Mutating an antibody Fv against a Spo0A C-terminal domain protein

The target was the sporulation initiation factor Spo0A C-terminal domain-containing protein from Clostridia.

Target sequence: MEIRTIERLIRSLGIGATYRGYRYLCYGINLCLSDEEYLLSISKLLYPTIAKEYNTTLSSVERDIRTVVQVCWDKGNKSLLQDIALHPLQNKPTASEFLDIVVAYIQHTSDINSTI

Starting Fv, numbered sequentially along each chain: VH: EVQLVESGGGLVQPGRSLRLSCAASGFSENTLSLHWVRQVPGKGLEWVSGIFVIIDSTGYVKSVKGRFTISRDNAKNSLYLQMNSLRAEDTALYYCVKSDRSSGSRGGTYSWGQGTLVTVSS VL: DIQMTQSPSTLSASVGDRVTITCRASQSIGYKLAWYQQKPGKAPKFLIYKASNLGRGTPSRFSGSGDGTEFSLTISSLQPDDFATYYCLEEFHPPYTFGQGTKVEIK

Backbone model:
């Protein structure tokens, strides 16, 4: 999966590149697309891997991702997030729910008869 | 309301090519996806191909993959379907479809054209 | 690949009748189901999205319900304008799949 595709979707959700969480989120989504174990083990695998890549702490990654999820919900494109979700969203999703929504959308729209 | 007008259908022999066009009165930032759907006269509907705008990906039903190519031109508000190696089973009325995302408190929409007929016969 | 099965294939009804059409998916599709109406010689007309939400211009006598694998379209009091063929469409995972259609005929 091209990182540019992930970046276009995240920007469409109203999360700009000026947030540190933007880069963590885009990198994290790319990891989840390449290996589903990252999505299954967010706290134990995904966040530590992001923290290592960006030379920061696990707690900083977790906080900064939570922040951009809040940005999407409060000031960003909440309606697009609700449109791509497989189930109705009545409340702001957790970071893990947000990741699942975005990863599933990319997988479902990228896997149809595959683009080689 | 968006108006969609298909063109480019006709009678062609098997193995030949056609290019379908769909002119829209406007694509917007709300456009989520663009599709071709076909219907054999008197039969049901079949999704053929789509462009998923946000992630810029394309997809095809298995029976046309490798033979058909979907594309768009945003400057002209146009959607295209290049149809190569046509077969008798491709005979159908081809509809252009535009899916728009939800806005405000109500609801996404689908806009359909009136269709352009493709007949593949010797 | 997801299979969509509509029932019945044909339904005979009178003006004023309550009509229910069902659609079953071969796997869970969440609420990602749309309903369309098609009259002869016309393009399909969008009725319902996300299983239960009325499209713009859809009369209130139409309602949709369901999630997962079982869905229904109900017309509470059939009108002359409602004699048509109805299709469900799954929008969960491309390639998208239509049901085979349900023709609603005058009795």

All structures and binding outcomes here were predicted by computer, and none was measured in an experiment.

The first variant mutated heavy Ser102 to Gly. This CDR-H3 serine had hydrogen-bonded to target Asp83 through both backbone and side chain. The predicted effect was negative, and the starting design remained the running best. The variant could not be placed reliably on the target. Glycine has no hydroxyl to offer a carboxylate and makes a loop more flexible, either of which could explain the loss.

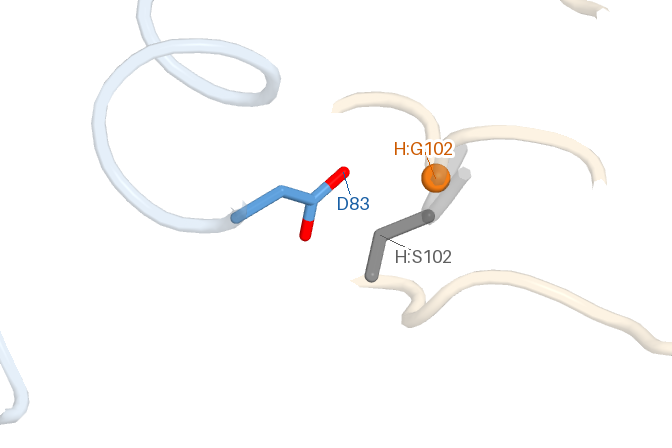
Heavy Ser102 to Gly beside target Asp83, with the old side chain in gray, the new in orange and target residues in blue. In every panel, a dashed line is a polar contact in that particular model; a bond that most other predictions lack is treated as absent in the text.

Light Phe92, which lay against target Leu86 and His108 from CDR-L3, was next mutated to Tyr. Predicted affinity increased, and this variant became the running best. Tyrosine kept the aromatic ring and the same neighbors, so the contacts did not reveal why its hydroxyl helped.

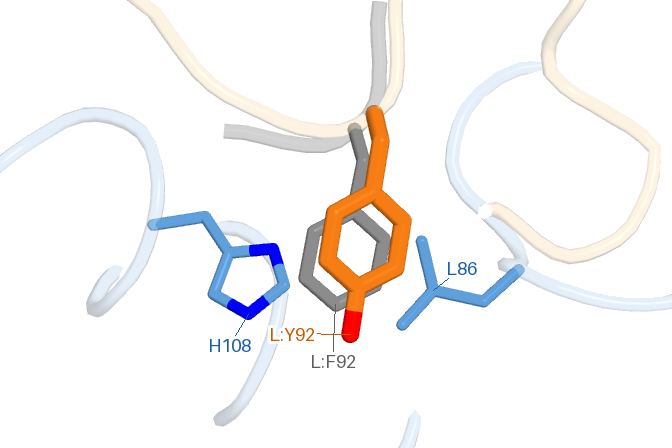
Light Phe92 to Tyr with target Leu86 and His108.

One variant combined heavy Leu32 to Gln, Ile54 to Phe and Ile55 to Tyr. Leu32 had grazed target Leu80 and Asp83. In CDR-H2, Ile54 had rested on target Leu9 and Leu80, its backbone bonded to Arg8, and Ile55 had met target Thr5 and Thr109. The modelled interface deteriorated sharply, and the mutations were dropped. No dependable binding arrangement emerged. Two aromatic rings may have crowded a helical surface that suited isoleucines, although the glutamine could also have contributed.

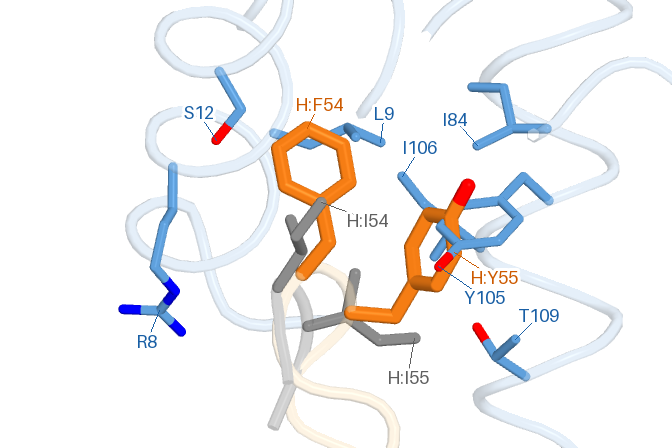
Heavy Ile54 to Phe and Ile55 to Tyr, overlaid on the earlier design's pose, near target Arg8, Leu9, Ile106 and Thr109.

Heavy Ser99 to Gln came with light Tyr31 to Ala and Pro94 to Val. Ser99 had made no lasting contact. Tyr31, in CDR-L1, had bonded to the backbone of target Gln82 and covered Leu86, His87 and Pro88, while Pro94 had touched target Ile112. Predicted affinity increased greatly, and all three entered the running best. Gln99 stayed clear of the target, but light Ala31 and Val94 formed backbone-to-backbone hydrogen bonds with target Leu86 and His108 respectively, and Val94 also met Thr109. Heavy Lys65 gained a salt bridge to target Asp111. Removing a bulky ring and restoring the amide hydrogen that proline lacks may have let the main chains pair, though no mutation was tested alone.

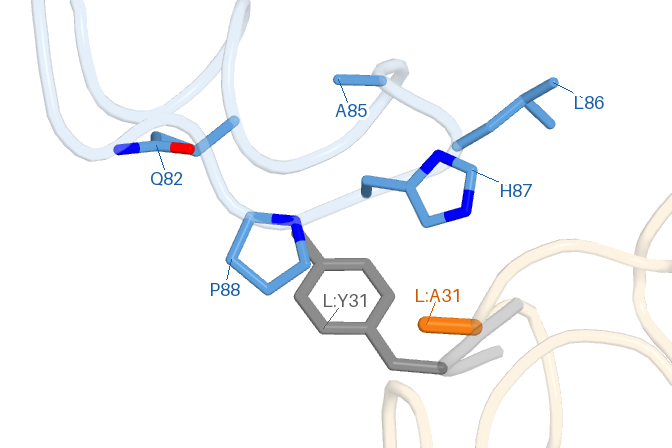
Light Tyr31 to Ala near target Gln82, Leu86, His87 and Pro88.

Another variant carried heavy Leu32 to Lys, heavy Arg101 to Lys and light Tyr96 to Ser. All three old residues were peripheral: Leu32 brushed target Leu80 and Asp83, Arg101 brushed those plus Ser12 and Asn77, and Tyr96 brushed Thr109. The set was predicted to be very harmful and was discarded. Its position on the target was uncertain, leaving no contacts to explain the result. Residues that scarcely meet the target may still support the loops that do.

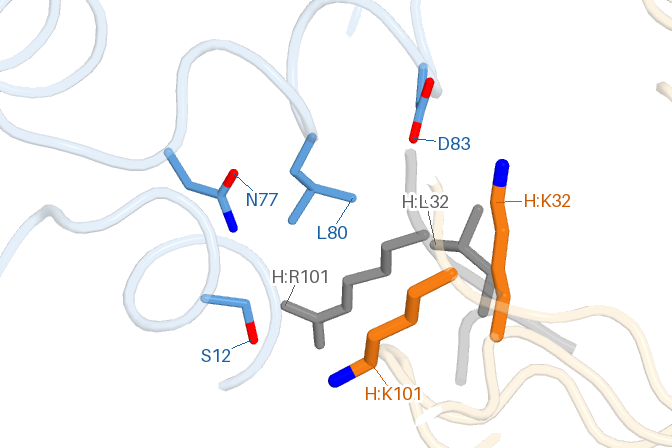
Heavy Leu32 to Lys and Arg101 to Lys near target Ser12, Asn77, Leu80 and Asp83.

Heavy Ile54 to Val and Ser102 to Ala were then joined by light Tyr92 back to Phe. Ile54 had engaged target Arg8, Leu9 and Leu80, and Ser102 had bonded to Ser79 and Asp83. Tyr92, besides its ring contacts, by now had a backbone bond to target His108. The predicted effect was strongly negative, so the running best stood. Val54 and Phe92 kept their nonpolar contacts but lost their backbone bonds, Ala102 disengaged, and the heavy Lys65 salt bridge disappeared. The result fitted the earlier single mutations at heavy 102 and light 92, both of which favored the hydroxyl-bearing residue.

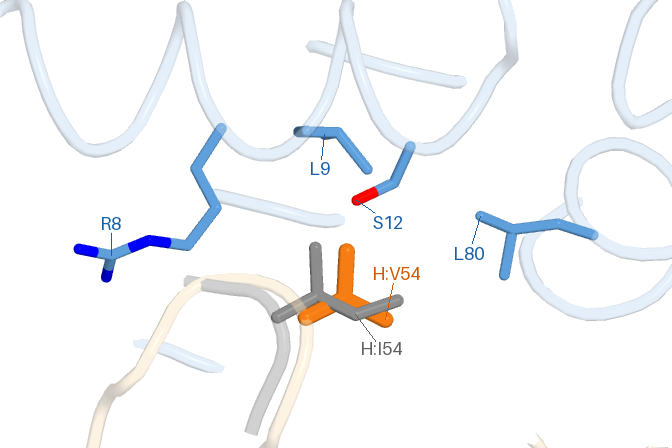
Heavy Ile54 to Val with target Arg8, Leu9, Ser12 and Leu80.

The next mutations were heavy Phe52 to Gln, heavy Thr58 to His and light Tyr92 to Leu. Phe52 had leaned on target Thr109, Thr58 had skimmed Thr109 and Asp111, and Tyr92 had held Leu86 and His108. Together they were expected to reduce affinity severely, and none was kept. Gln52 and Leu92 reached the same neighbors as before, but Leu92 lacked the backbone bond and His58 made no stable contact. The broad faces of the two lost rings may have fitted better than their replacements.

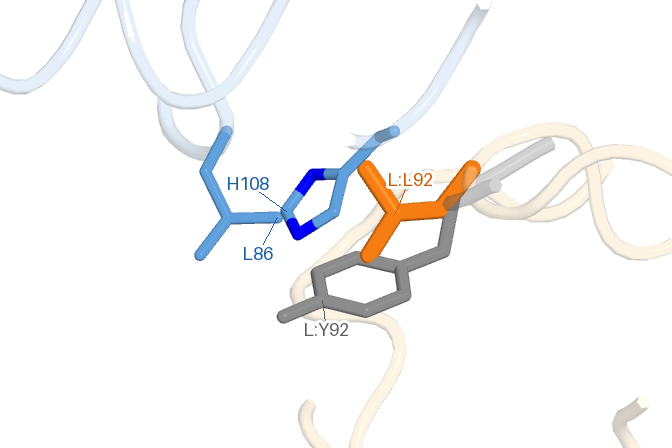
Light Tyr92 to Leu with target Leu86 and His108.

A variant confined to the heavy chain mutated Ser57 to Glu, Arg101 to Phe and Ser103 to Asp. Ser57 had bonded to the backbone of target Thr109 and touched Ser110, Arg101 had lain loosely near Leu80, and Ser103 had been free. The modelled interface deteriorated greatly, and the variant was set aside. Phe101 settled against target Leu80 and Asp103 grazed Ser79, but Glu57 lost the Thr109 bond and heavy Ile54 let go of Arg8 and Leu80. Glutamate cannot donate a hydrogen bond as serine does, and the added acids may have been unwelcome near target Asp83 and Asp111.

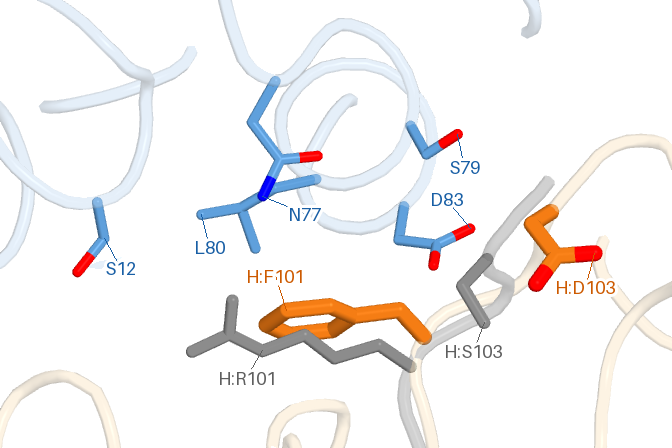
Heavy Arg101 to Phe and Ser103 to Asp near target Ser79, Leu80 and Asp83.

Heavy Ser103 to Thr and Gly108 to Gln were tried with light His93 to Lys. Only His93 had been in steady contact, against target His108. The combination was predicted to be helpful and became the running best. Thr103 remained free and Lys93 kept the histidine's contact, while heavy Gln108 lay against target Asp83 and hydrogen-bonded to it. Heavy Arg101 also gained a bond to target Asn77. An amide suits a carboxylate, making the glutamine a plausible but unproven source of the gain.

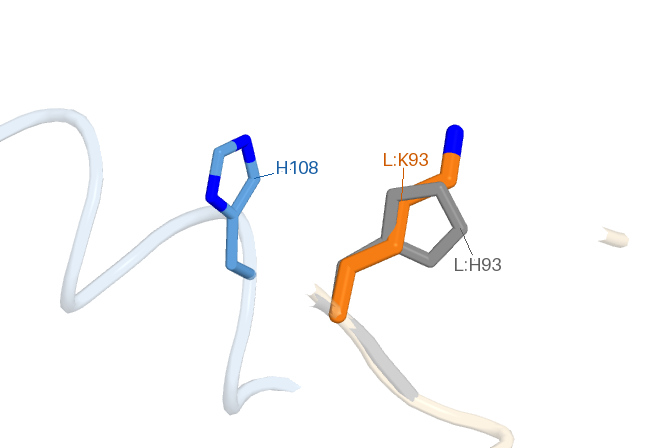
Light His93 to Lys beside target His108.

Heavy Phe52 to Val accompanied light Lys50 to His and Tyr92 to Asn. The two rings had covered target Thr109, Leu86 and His108, and Lys50, in CDR-L2, had bonded to the backbone of target Gln82. Predicted affinity decreased steeply, and the running best was unchanged. Val52 touched target Tyr105 and Thr109, His50 traded its bond for contact with Asp83, and Asn92 bonded to His108 but abandoned Leu86. A small polar side chain probably made poor cover for that leucine, though the other mutations may have shared in the loss.

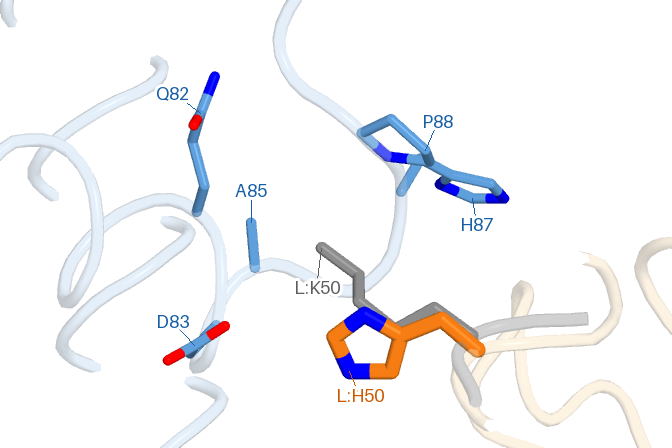
Light Lys50 to His near target Gln82, Asp83 and Pro88.

Heavy Arg101 to Gly and Gly104 to Pro were combined with light Glu91 to Tyr. Arg101 had bonded to target Asn77 and rested on Leu80, while the other two had no persistent partner. The mutations were predicted to be harmless but no improvement, and were not adopted. Gly101 and Pro104 only skimmed target Asp83 and Ser79, and Tyr91 stayed unengaged. Heavy Leu32 closed onto Asp83, while heavy Ser102 lost its bond to Ser79. The arginine's contacts appeared dispensable.

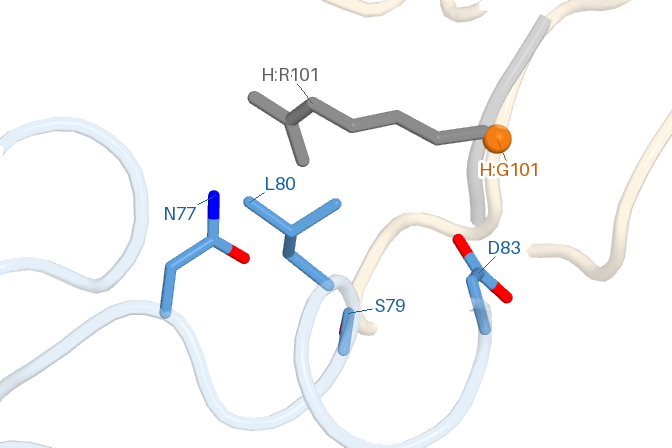
Heavy Arg101 to Gly near target Asn77, Ser79, Leu80 and Asp83.

A further variant took heavy Ser57 to Ala, heavy Gly59 to Asp and light Tyr92 to Gly. Ser57 had bonded to target Thr109, Gly59 had sat close to Asp111, and Tyr92 had spanned Leu86 and His108. These changes were expected to reduce affinity and were rejected. Ala57 lost the hydrogen bond, Asp59 put a negative charge beside target Asp111, and Gly92 retained only its backbone bond to His108. Each offered a plausible cost.

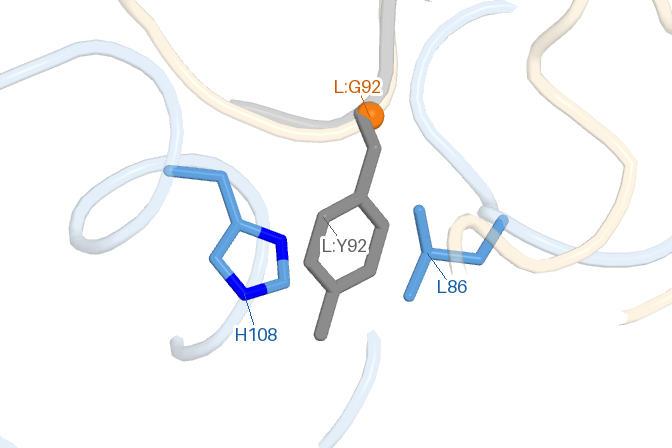
Light Tyr92 to Gly with target Leu86 and His108.

Heavy Arg101 to Gly recurred with heavy Gln108 to Tyr and light Lys32 to Ala. Arg101 had engaged target Asn77 and Leu80, Gln108 had bonded to Asp83, and Lys32 had bonded to the Asp83 backbone while lying along Leu86. The predicted effect was neutral, so the running best stayed. Tyr108 touched Asp83 without bonding, and Gly101 and Ala32 kept only faint contacts. Light Lys50, however, gained bonds to the backbone of target Asp83 and Ala85, perhaps standing in for the missing lysine.

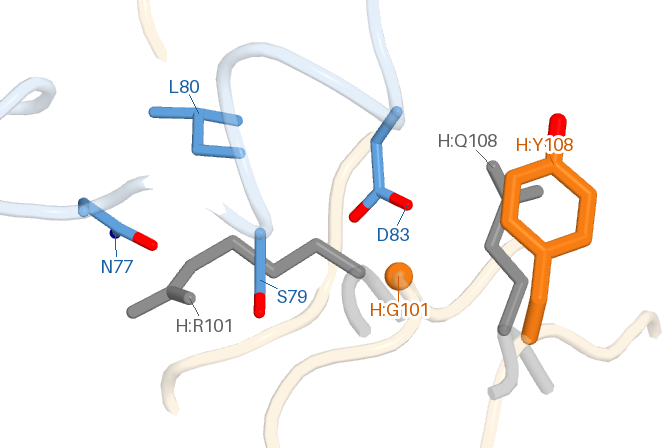
Heavy Arg101 to Gly and Gln108 to Tyr near target Asn77, Leu80 and Asp83.

Heavy Arg101 to Gly and Gly104 to Pro were also tried with light Lys50 to Ile. As before, Arg101 had met target Asn77 and Leu80, Gly104 had been free, and Lys50 had bonded to Gln82. The modelled interface improved, giving a new running best. Gly101 and Pro104 again made only glancing contacts, while Ile50 nestled against target Asp83 and Pro88, and light Lys32 added a bond to the Ala85 backbone. Since the heavy pair had been neutral alongside light Tyr91, the nonpolar fit of isoleucine against proline was the likeliest contributor.

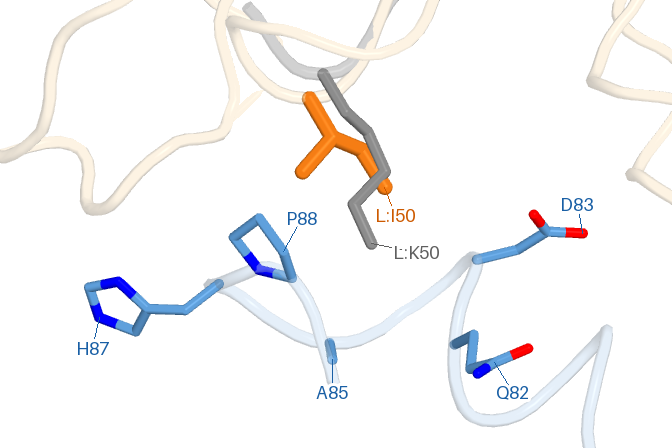
Light Lys50 to Ile near target Gln82, Asp83 and Pro88.

Heavy Phe52 to Met, Ile55 to Phe and Gly101 to Pro followed. Phe52 had rested on target Thr109, Ile55 had sat among Thr5, Leu9, Ile106 and Thr109, and Gly101 had grazed Asp83. The predicted effect was markedly negative, and the variant was dropped. Met52 and Pro101 kept the old contacts, and Phe55 extended to target Tyr105 and Ser110, with a backbone bond to Arg8. Yet heavy Ser57 and Thr58 lost their bonds to the backbone of target Thr109 and Asp111. The larger ring may have displaced CDR-H2, costing more than its added contact gained.

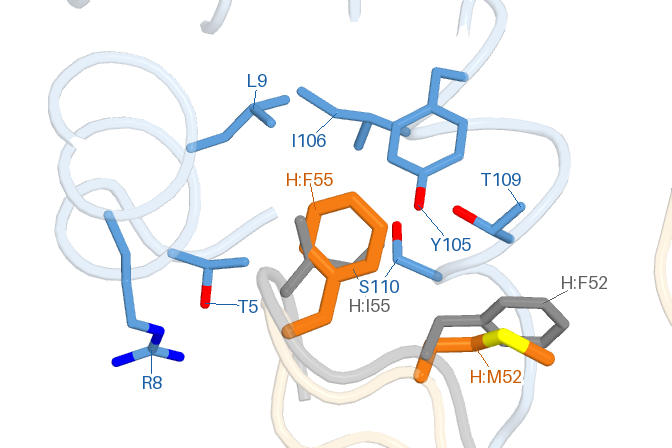
Heavy Phe52 to Met and Ile55 to Phe near target Thr5, Leu9, Tyr105, Ile106 and Thr109.

Heavy Leu32 to Met and Pro104 to Val were tested with light Ile50 to Met. Leu32 had touched target Asp83, Pro104 had skimmed Ser79, and Ile50 had met Asp83 and Pro88. Predicted affinity was essentially unchanged, and the mutations were not retained. Met32 added target Leu80, Val104 remained marginal, and Met50 shifted to His87 and Pro88, while heavy Thr58 lost its Asp111 bond. These positions seemed to tolerate exchanges among nonpolar side chains.

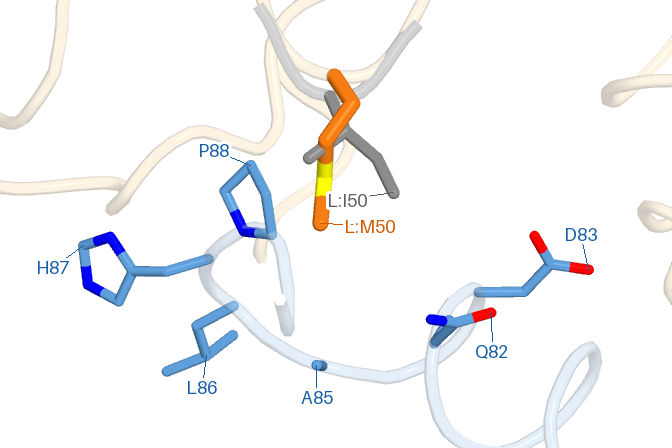
Light Ile50 to Met near target Asp83, His87 and Pro88.

The best design overall carried heavy Gln99, Gly101, Thr103, Pro104 and Gln108 with light Ala31, Ile50, Tyr92, Lys93 and Val94. It was expected to bind far better than the start, with a confidently modelled interface.

Final sequence: VH: EVQLVESGGGLVQPGRSLRLSCAASGFSENTLSLHWVRQVPGKGLEWVSGIFVIIDSTGYVKSVKGRFTISRDNAKNSLYLQMNSLRAEDTALYYCVKQDGSTPSRGQTYSWGQGTLVTVSS VL: DIQMTQSPSTLSASVGDRVTITCRASQSIGAKLAWYQQKPGKAPKFLIYIASNLGRGTPSRFSGSGDGTEFSLTISSLQPDDFATYYCLEEYKVPYTFGQGTKVEIK

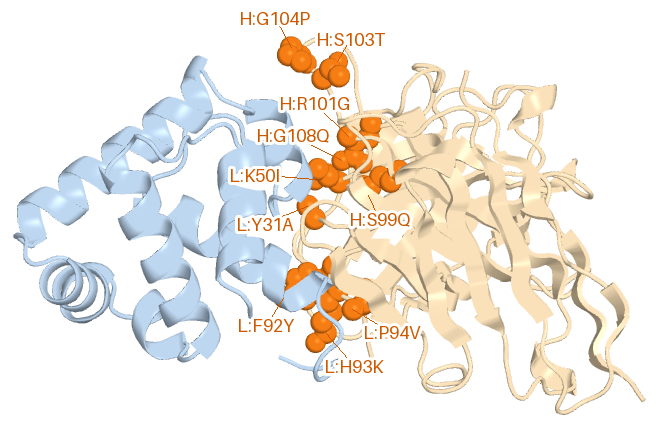
The final complex, with the target in pale blue, the binder in pale orange and side chains that differ from the start as orange spheres.

The predictions favored aliphatic side chains at heavy 54 and 55, ideally isoleucine, against target Leu9, Leu80 and Ile106, with heavy Phe52 over Thr109. Target Asp83 was best served by hydrogen-bond donors, chiefly heavy Ser102, with heavy Gln108 a replaceable partner. The target's Leu86 to Pro88 loop suited a small residue at light 31, a nonpolar one at light 50 and a lysine within reach of its backbone. Around target His108 to Asp111, the preferred designs had light Tyr92, a backbone bond from light Val94, a hydroxyl at heavy 57 and a positive charge at heavy 65. The predictions argued against removing the serine hydroxyls at heavy 57 and 102, replacing the rings at heavy 52 and light 92, putting aromatics at heavy 54 or 55, and adding acids near target Asp83 or Asp111. Only the preferences for heavy Ser102 and light Tyr92 rested on single mutations, and the rest were inferred from combinations.